# Antibody Fv variants against the transcriptional regulator YesS

Target, the HTH-type transcriptional regulator YesS from Trichococcus (possibly a single domain of it): MELARTFEEETKGQQLHQNQVVTEALAIIEKDYRTLSLEMLAQQLGFNKNYLGNLIKKETGDTFKQLLQRQRMLHAHHLLLYSNYSMEEISEEIGYLDTSYFFRSFKKTHGKTPGQIREEALHRDL

Starting Fv: VH: QVQLVQSGAEVKKPGASVKVSCKASGYTFTDFVINWVRQAPGQGLEWMGEINPWTGDTYYDEKFQGRVTMTRDTSISTAYMELSRLRSDDTAVYYCARGEKEITQPDVYWGQGTTVTVSS VL: DIQMTQSPSFLSASVGDRVTITCRASQSIGSSLAWYQQKPEKAPKRLIYKASTLASGVPSRFSGSGSGTEFTLTISSLQPEDFATYYCQQTYQMPYTFGQGTKLEIK

Backbone model:
Amino acid sequence: MELARTFEEETKGQQLHQNQVVTEALAIIEKDYRTLSLEMLAQQLGFNKNYLGNLIKKETGDTFKQLLQRQRMLHAHHLLLYSNYSMEEISEEIGYLDTSYFFRSFKKTHGKTPGQIREEALHRDL
Amino acid sequence: QVQLVQSGAEVKKPGASVKVSCKASGYTFTDFVINWVRQAPGQGLEWMGEINPWTGDTYYDEKFQGRVTMTRDTSISTAYMELSRLRSDDTAVYYCARGEKEITQPDVYWGQGTTVTVSS
Amino acid sequence: DIQMTQSPSFLSASVGDRVTITCRASQSIGSSLAWYQQKPEKAPKRLIYKASTLASGVPSRFSGSGSGTEFTLTISSLQPEDFATYYCQQTYQMPYTFGQGTKLEIK
Repeated sequence: MELARTFEEETKGQQLHQNQVVTEALAIIEKDYRTLSLEMLAQQLGFNKNYLGNLIKKETGDTFKQLLQRQRMLHAHHLLLYSNYSMEEISEEIGYLDTSYFFRSFKKTHGKTPGQIREEALHRDL
Repeated sequence: QVQLVQSGAEVKKPGASVKVSCKASGYTFTDFVINWVRQAPGQGLEWMGEINPWTGDTYYDEKFQGRVTMTRDTSISTAYMELSRLRSDDTAVYYCARGEKEITQPDVYWGQGTTVTVSS
Repeated sequence: DIQMTQSPSFLSASVGDRVTITCRASQSIGSSLAWYQQKPEKAPKRLIYKASTLASGVPSRFSGSGSGTEFTLTISSLQPEDFATYYCQQTYQMPYTFGQGTKLEIK
């Protein structure tokens, strides 16, 4: 039995476990994006917060906050298209306390303001 | 325990600059914005600006634009506020506070305050 | 900038009284309002955020209400330790402006 093969198998097992952890993390982020913190995610998965944050960055190329913000922006976009929520209501619904922060984050992600997206959607419906 | 510990009192002459430090502990420093608020003697609270320690991005109240600089050193979990071209009406207690933009960690924590006295 | 106006600027009341402080914003801020209590020579303490949500560890005699441009802080039964200055702050958009304050004195 080769020691090199045993070491390689342990290394692959480690990588598969890390991939499974990150897959679970991404699923939780997608479901609970509104109120999720890295501390809560780490507690749910049974890991140290810093270790989990570093693992997520390593495996996805994005930080936990970047992934979380992506999910919030996707839901905000949906609410802009399919609800009559005000900008303040959307901001609160997706988990922001600051509406101007929501506007800047949305424009950075989508290239347009929330108002521009909603106005364009109304023209399409006509 | 979340704690914000500020640098000691400062006495300055008009035209000088002051740099106040705010050392954070008990949480992940880069996860939360730091706000700076001042209070002149016998006066109300005045919001000065904020820094995002993760990105270094800042936002200043217009009345401080060109005079205030907010920075941080993530290696020592410390935020800084520098105010230049000091005037006597800059005499105040300066506070740092950990703010939150998101619902998940709504608690706000304040430093003990740093008294800055500007006198001829 | 969004201007925040408190009334009254000064209030004197007795222990056990119900006290109401109002805050008006110069434009709609939805529910993005916080209330702070500050005692002499101390950092402010947040009592209420999002207009009506009680901060952790704050006694239930404190409550907040309102939305849009008009907000109230209520102390249902004033206690001796409630002697302080109270500030509202809009948290809707930067700069996060404060009201001028309400000084509450206990008779």

The site centres on a target loop, G95 to D98, and the helices around it. Basic residues such as K65, R72, R104 and K108 lie toward VH, while the acidic E88 and E92 lie toward VL. In the starting design, CDR-H3 runs along the loop and hydrogen bonds to its backbone.

All structures and binding outcomes here are computed, not measured in the lab. Binder residues are marked VH or VL, and numbering is sequential along each chain rather than following an antibody scheme. Each variant is made from the running best and compared with it.

## CDR-L3 and CDR-H2 at the edges of the site

Variant 1 makes the change VL Y92D in CDR-L3, where the tyrosine only grazes target E88, D98, T99 and S100. Introducing it into the binder lowers its predicted affinity for the target, and the starting design remains the running best. No reliable pose emerges, so the new contacts are unknown. A plausible cause is repulsion between the aspartate and target E88 and D98.

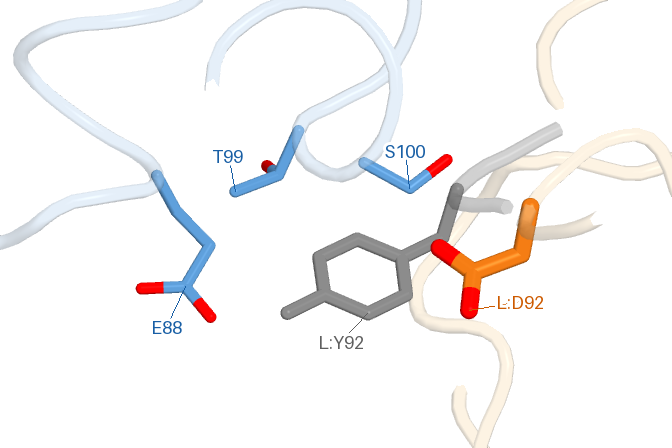
VL Y92D, with the old side chain in gray, the new one in orange and target E88, T99 and S100 in blue. Each close-up shows one of several predicted models, with close polar atoms joined by dashes; the text counts only contacts that most of the models share.

Variant 2 is VH T55D, at a CDR-H2 threonine with no steady target contact. Carrying this change, the binder is predicted to bind better than the running best, and the change is kept. The aspartate forms a salt bridge with target K108. Elsewhere, VH D57 gains a salt bridge with target R104, and VH E100 settles against target L97. The likely benefit is a better charge match between CDR-H2 and this basic helix.

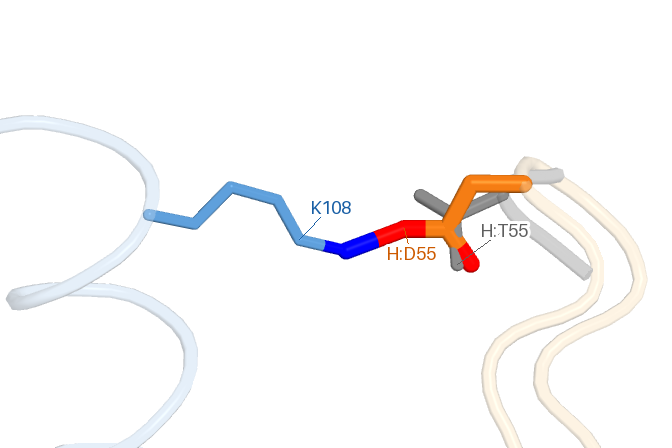
VH T55D beside target K108, with the old binder laid onto the new pose.

## CDR-H3 along the target loop

Variant 3 combines VH D31L, K101W and I103Q. VH D31, in CDR-H1, rests against target K65 and hydrogen bonds to it through its backbone. In CDR-H3, VH K101 pairs backbone to backbone with target L97, forms a salt bridge with D98 and touches Y101. VH I103 pairs with the backbone of target G95 and lies against G95 and L97.

Grafting the three onto the running best greatly loosens its modelled grip on the target, and none is kept. The complex cannot be placed with confidence. A bulky tryptophan and a polar glutamine may disturb the close fit along the loop, but the loss cannot be assigned to any one change.

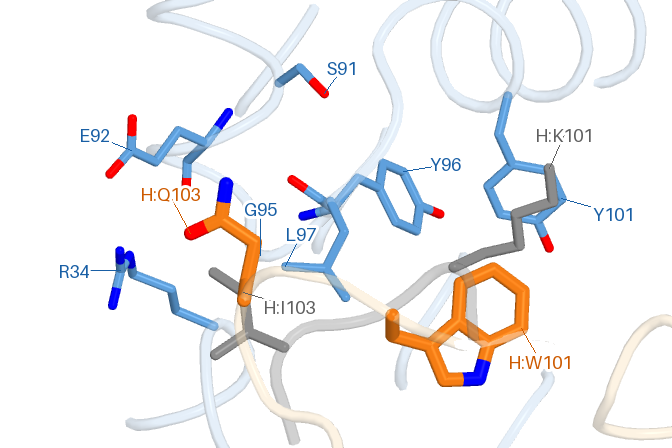
VH K101W and I103Q laid onto the earlier design's pose, near target E92, G95, Y96, L97 and Y101.

Variant 4 is VH T104Y, at a CDR-H3 threonine that leans on target T35. With this change, the binder is expected to bind the target more strongly, and it becomes the running best. The tyrosine still lies against target T35. Its neighbour VH I103 gains contact with target E92 and Y96, while VH D31 loses its hydrogen bond to target K65 and VH E100 leaves target L97. The larger ring may reseat CDR-H3, though its own contacts do not explain the gain.

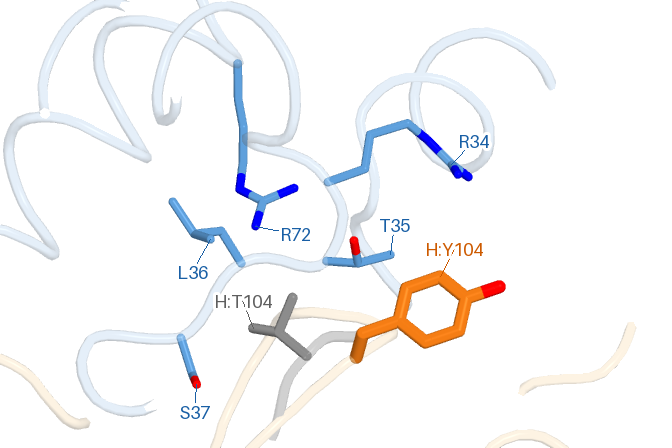
VH T104Y with target R34, T35, L36, S37 and R72.

Variant 5 pairs VH E100P with K101I. At this point VH E100 forms a salt bridge with target K65. VH K101 has its salt bridge with target D98, its contact with Y101 and its backbone bond to L97. The computed result is tighter binding to the target, and both changes carry forward.

The proline sits against target L97, and the isoleucine meets target Y96 and Y101 while keeping the backbone bond. Target K65 now engages VH T30 and W54 in place of VH D31 and E102. Nonpolar packing on this leucine and tyrosine surface seems to outweigh the lost salt bridges and a new close approach of VH E50 to the like-charged target D98. The share of each change is unknown.

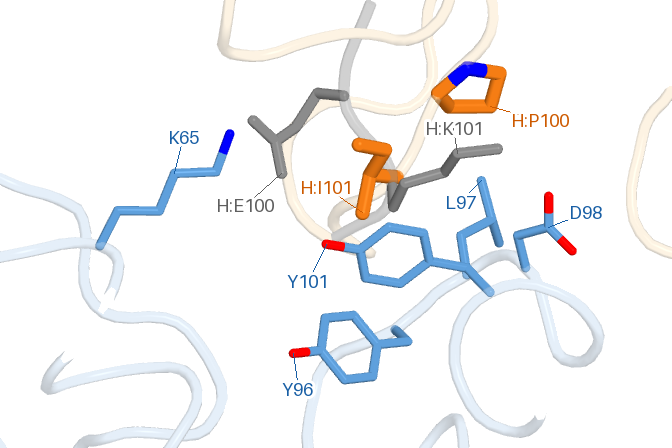
VH E100P and K101I with target K65, Y96, L97, D98 and Y101.

Variant 6 brings together VH D31W, T58Q and E102S. VH D31 now only brushes target K65, VH T58 in CDR-H2 hardly reaches target R104, and VH E102 in CDR-H3 forms a salt bridge with target R72. Introducing the set sharply lowers the binder's predicted affinity, so it is dropped. There is no dependable pose to inspect. Serine cannot supply the charge that paired with target R72, but this variant alone cannot separate that from the other changes.

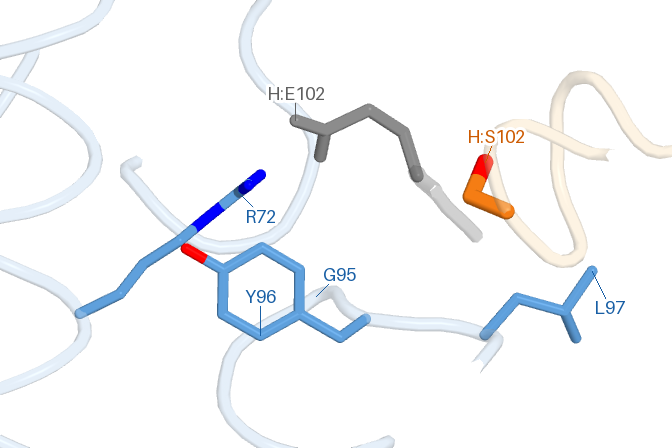
VH E102S laid onto the earlier design's pose, with target R72, G95, Y96 and L97.

Variant 7 is the single change VH E102V, replacing the same partner of target R72. Carrying it, the binder is predicted to bind far worse than the running best, and the glutamate stays. Again the pose is uncertain. Valine is short, branched and uncharged, so loss of the salt bridge is a likely cause, although its shape could also strain the loop.

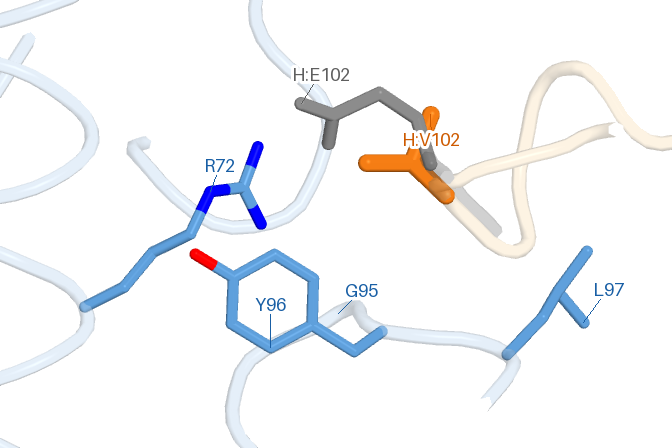
VH E102V with target R72, G95, Y96 and L97.

## CDR-L1 and the flanks of the target loop

Variant 8 is VL S32Q in CDR-L1, where the serine hydrogen bonds to target E88. Grafting it onto the running best improves its predicted grip on the target, and it is retained. The glutamine keeps a hydrogen bond to target E88, fits against E88, D98 and T99, and bonds to the backbone of L97 and T99. Its extra length probably lets the amide reach polar groups that serine cannot.

Hydrogen bonds also appear from VL S31 to target E88, VL T91 to target D98 and VH N52 to target Y101. Target D98 loses its bond with VL Y96 but is no longer close to the acidic VH E50.

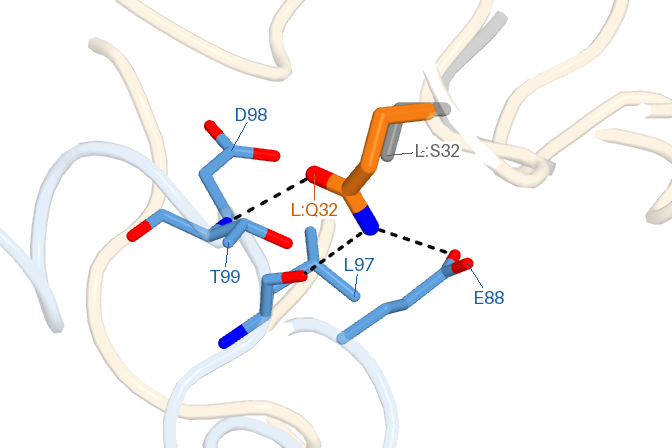
VL S32Q with target E88, L97, D98 and T99.

Variant 9 makes VH E102S on its own, at the glutamate that still pairs with target R72. Changed in this way, the binder is expected to bind much less strongly, and the running best stands. No trustworthy pose results. Since a small polar residue and a nonpolar one both fare badly here, the missing negative charge is the simplest explanation. This change may also have been enough to cause the loss in variant 6.

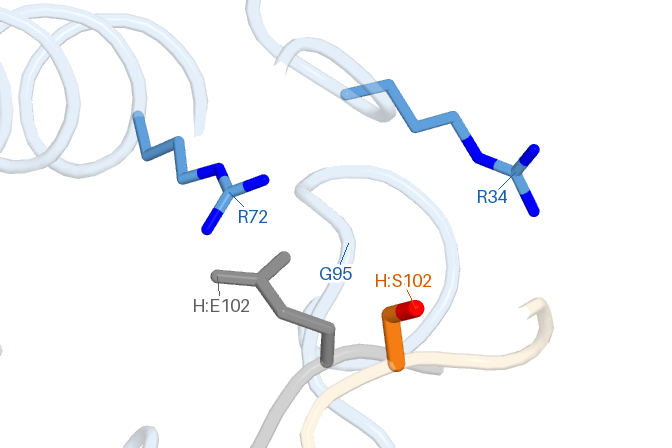
VH E102S laid onto the earlier design's pose, with target R34, R72 and G95.

Variant 10 combines VH V33L, the reversion VH Y104T and VL Q93F. VH V33, in CDR-H1, has no lasting target contact. VH Y104 rests on target T35 and by now hydrogen bonds to R34, while VL Q93 in CDR-L3 just skims target S100. Computed for the three together, binding to the target is tighter, and this becomes the running best.

The leucine meets target Y101, the phenylalanine meets target F103, and the threonine keeps the contact with T35. VH E50 gains a salt bridge with target R104 as VH T58 and Y59 let go of it, and VH P106 reaches target L97. Covering the aromatic rings with nonpolar side chains is a plausible source of the gain. Whether the reversion helps or is merely outweighed is unresolved.

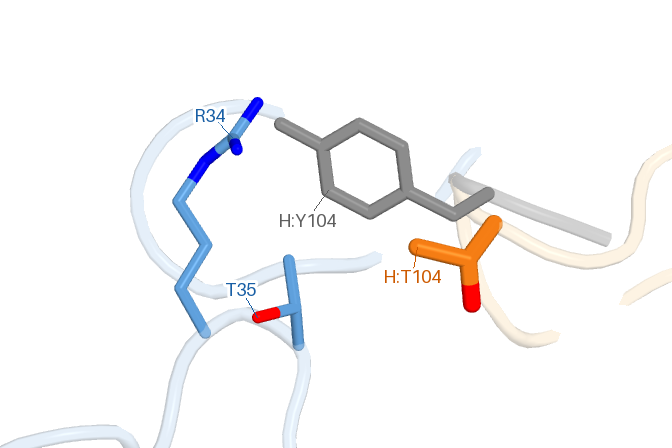
VH Y104T with target R34 and T35.

## The core around target L97

Variant 11 pairs VH I103L with VL K50E. VH I103 lies against target E92, G95 and L97 and bonds to the G95 backbone. VL K50, in CDR-L2, forms a salt bridge with target E92 and touches L97. Introducing the pair greatly lowers the binder's modelled affinity, and neither is kept.

The leucine preserves the isoleucine's contacts and adds target Y96. The glutamate still touches target L97 but puts a negative charge beside E92, and VL S31 and Q32 lose hydrogen bonds to target E88. Charge reversal against this acidic patch is the likelier cause, though neither change is tested alone.

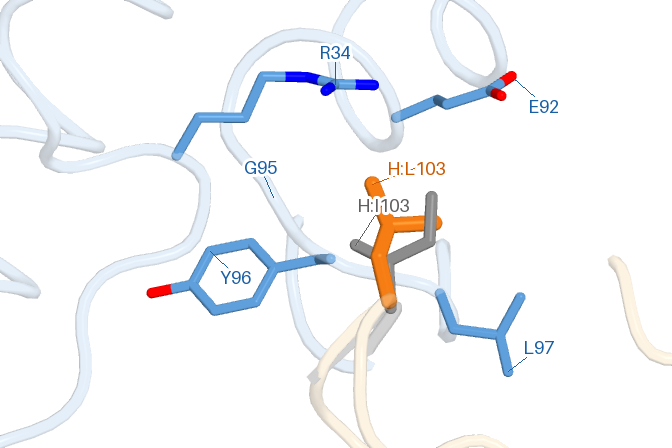
VH I103L with target R34, E92, G95, Y96 and L97.

Variant 12 combines VH I101P, VL Y92S and VL F93Y. VH I101 contacts target Y96 and Y101 and bonds to the L97 backbone. VL Y92 now lies on target T99 and F103 and pairs with the backbone of S100, and VL F93 also rests on target F103. Carrying these changes, the binder is predicted to bind far worse than the running best, so they are discarded.

The proline touches only target L97, the serine scarcely reaches S100, and the new tyrosine has no stable contact. VH T30, D31 and W54 also lose their hold on target K65. Proline has no amide hydrogen to donate, which may explain the missing backbone bond, but the lost packing on target F103 could contribute too.

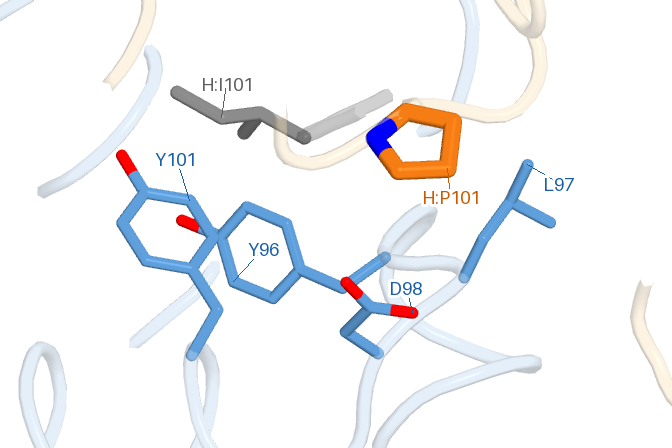
VH I101P with target Y96, L97, D98 and Y101.

Variant 13 is VH I103V, shortening the side chain that touches target E92, G95 and L97. Grafting it onto the running best leaves its predicted grip about the same, and the isoleucine stays. Valine keeps the backbone bond to target G95 and the contacts with E92 and G95, and trades L97 for Y96. A similar branched side chain appears sufficient while the backbone pairing holds.

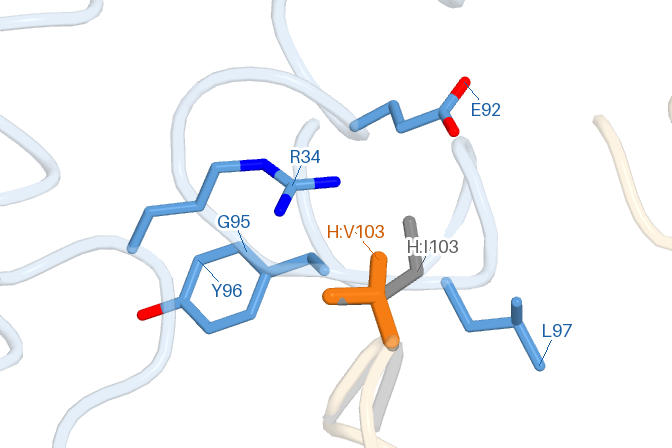
VH I103V with target R34, E92, G95, Y96 and L97.

## CDR-L3 and the helix bearing target F103

Variant 14 is VL Y92P, replacing the tyrosine that covers target T99 and F103 and bonds to the S100 backbone. With this change, the binder is expected to bind about as strongly, and the running best is unchanged. The proline only grazes target T99 and S100, and VL Q32 and T91 lose hydrogen bonds. Meanwhile VH D57 gains a salt bridge with target K108, and VH Y59 and VL Y96 engage target R104, which may offset those losses.

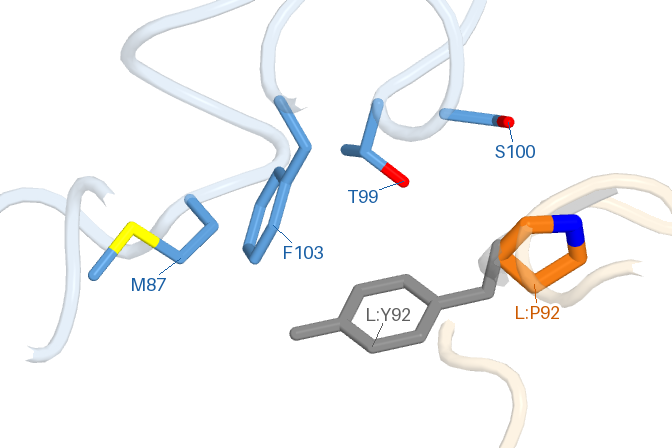
VL Y92P with target M87, T99, S100 and F103.

Variant 15, VL Y92W, puts a larger ring in place of the same tyrosine on target T99 and F103. The computed result is essentially unaltered binding, so the tyrosine remains. Tryptophan keeps both contacts and adds target E88, but lacks the backbone bond to S100. The same gains at target R104 and K108 appear as with proline. Together, the two variants suggest that ring size matters little here.

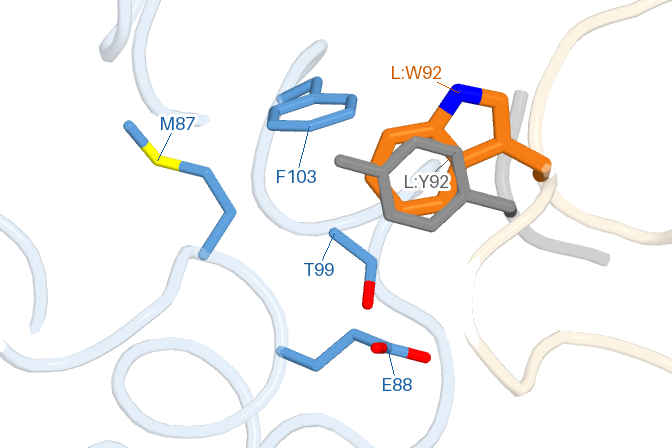
VL Y92W with target M87, E88, T99 and F103.

Variant 16 combines VH D57G, VL Y92V and VL F93I. VH D57 in CDR-H2 forms a salt bridge with target R104. Both VL rings lie on target F103, and VL Y92 also engages target T99 and S100. Introducing these changes lowers the binder's predicted affinity, and they are not kept.

The glycine and isoleucine make no steady contact, and the valine only brushes target S100. VH L33 also leaves target Y101. Given the tolerance at VL 92, losing the salt bridge or the VL F93 ring seems the likelier cause, but the effects are not separated.

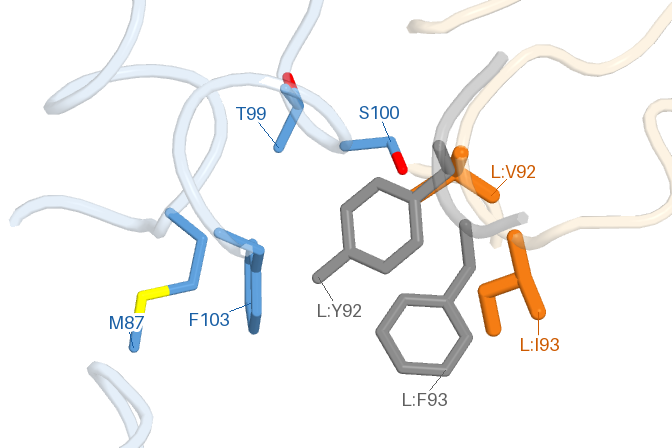
VL Y92V and F93I with target M87, T99, S100 and F103.

## The whole interface

The best design overall is variant 10, which is predicted to bind far better than the start and has a confidently modelled interface. It carries VH V33L, T55D, E100P and K101I with VL S32Q and Q93F, and VH 104 is back to threonine.

Its sequence: VH: QVQLVQSGAEVKKPGASVKVSCKASGYTFTDFLINWVRQAPGQGLEWMGEINPWDGDTYYDEKFQGRVTMTRDTSISTAYMELSRLRSDDTAVYYCARGPIEITQPDVYWGQGTTVTVSS VL: DIQMTQSPSFLSASVGDRVTITCRASQSIGSQLAWYQQKPEKAPKRLIYKASTLASGVPSRFSGSGSGTEFTLTISSLQPEDFATYYCQQTYFMPYTFGQGTKLEIK

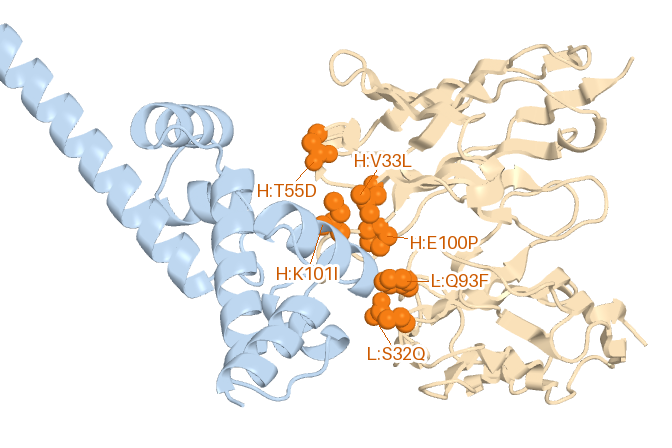
The whole final complex, with the target in pale blue, the binder in pale orange and side chains that differ from the start as orange spheres.

At the centre of the site, the predictions favor a CDR-H3 whose backbone pairs with target L97 and G95 through VH 101 and 103. The favored side chains are nonpolar: proline at VH 100 together with isoleucine at VH 101, and isoleucine or valine at VH 103. Beside this core, they favor glutamine at VL 32 to reach target E88 and the loop backbone. Leucine at VH 33 and phenylalanine at VL 93 cover target Y101 and F103, though their support comes only from combined changes.

The predictions also favor matched charges. The evidence is clearest for glutamate at VH 102 against target R72, followed by aspartate at VH 55 against target K108. Combined changes suggest keeping an acid at VH 57 for target R104 and a lysine at VL 50 for target E92.

VL 92 accepts tyrosine, tryptophan or proline in the best design. The changes to avoid, by these predictions, are removing the charge at VH 102 and, less certainly, placing acids at VL 50 or 92 near the target's acidic residues or disrupting the backbone pairing with proline at VH 101.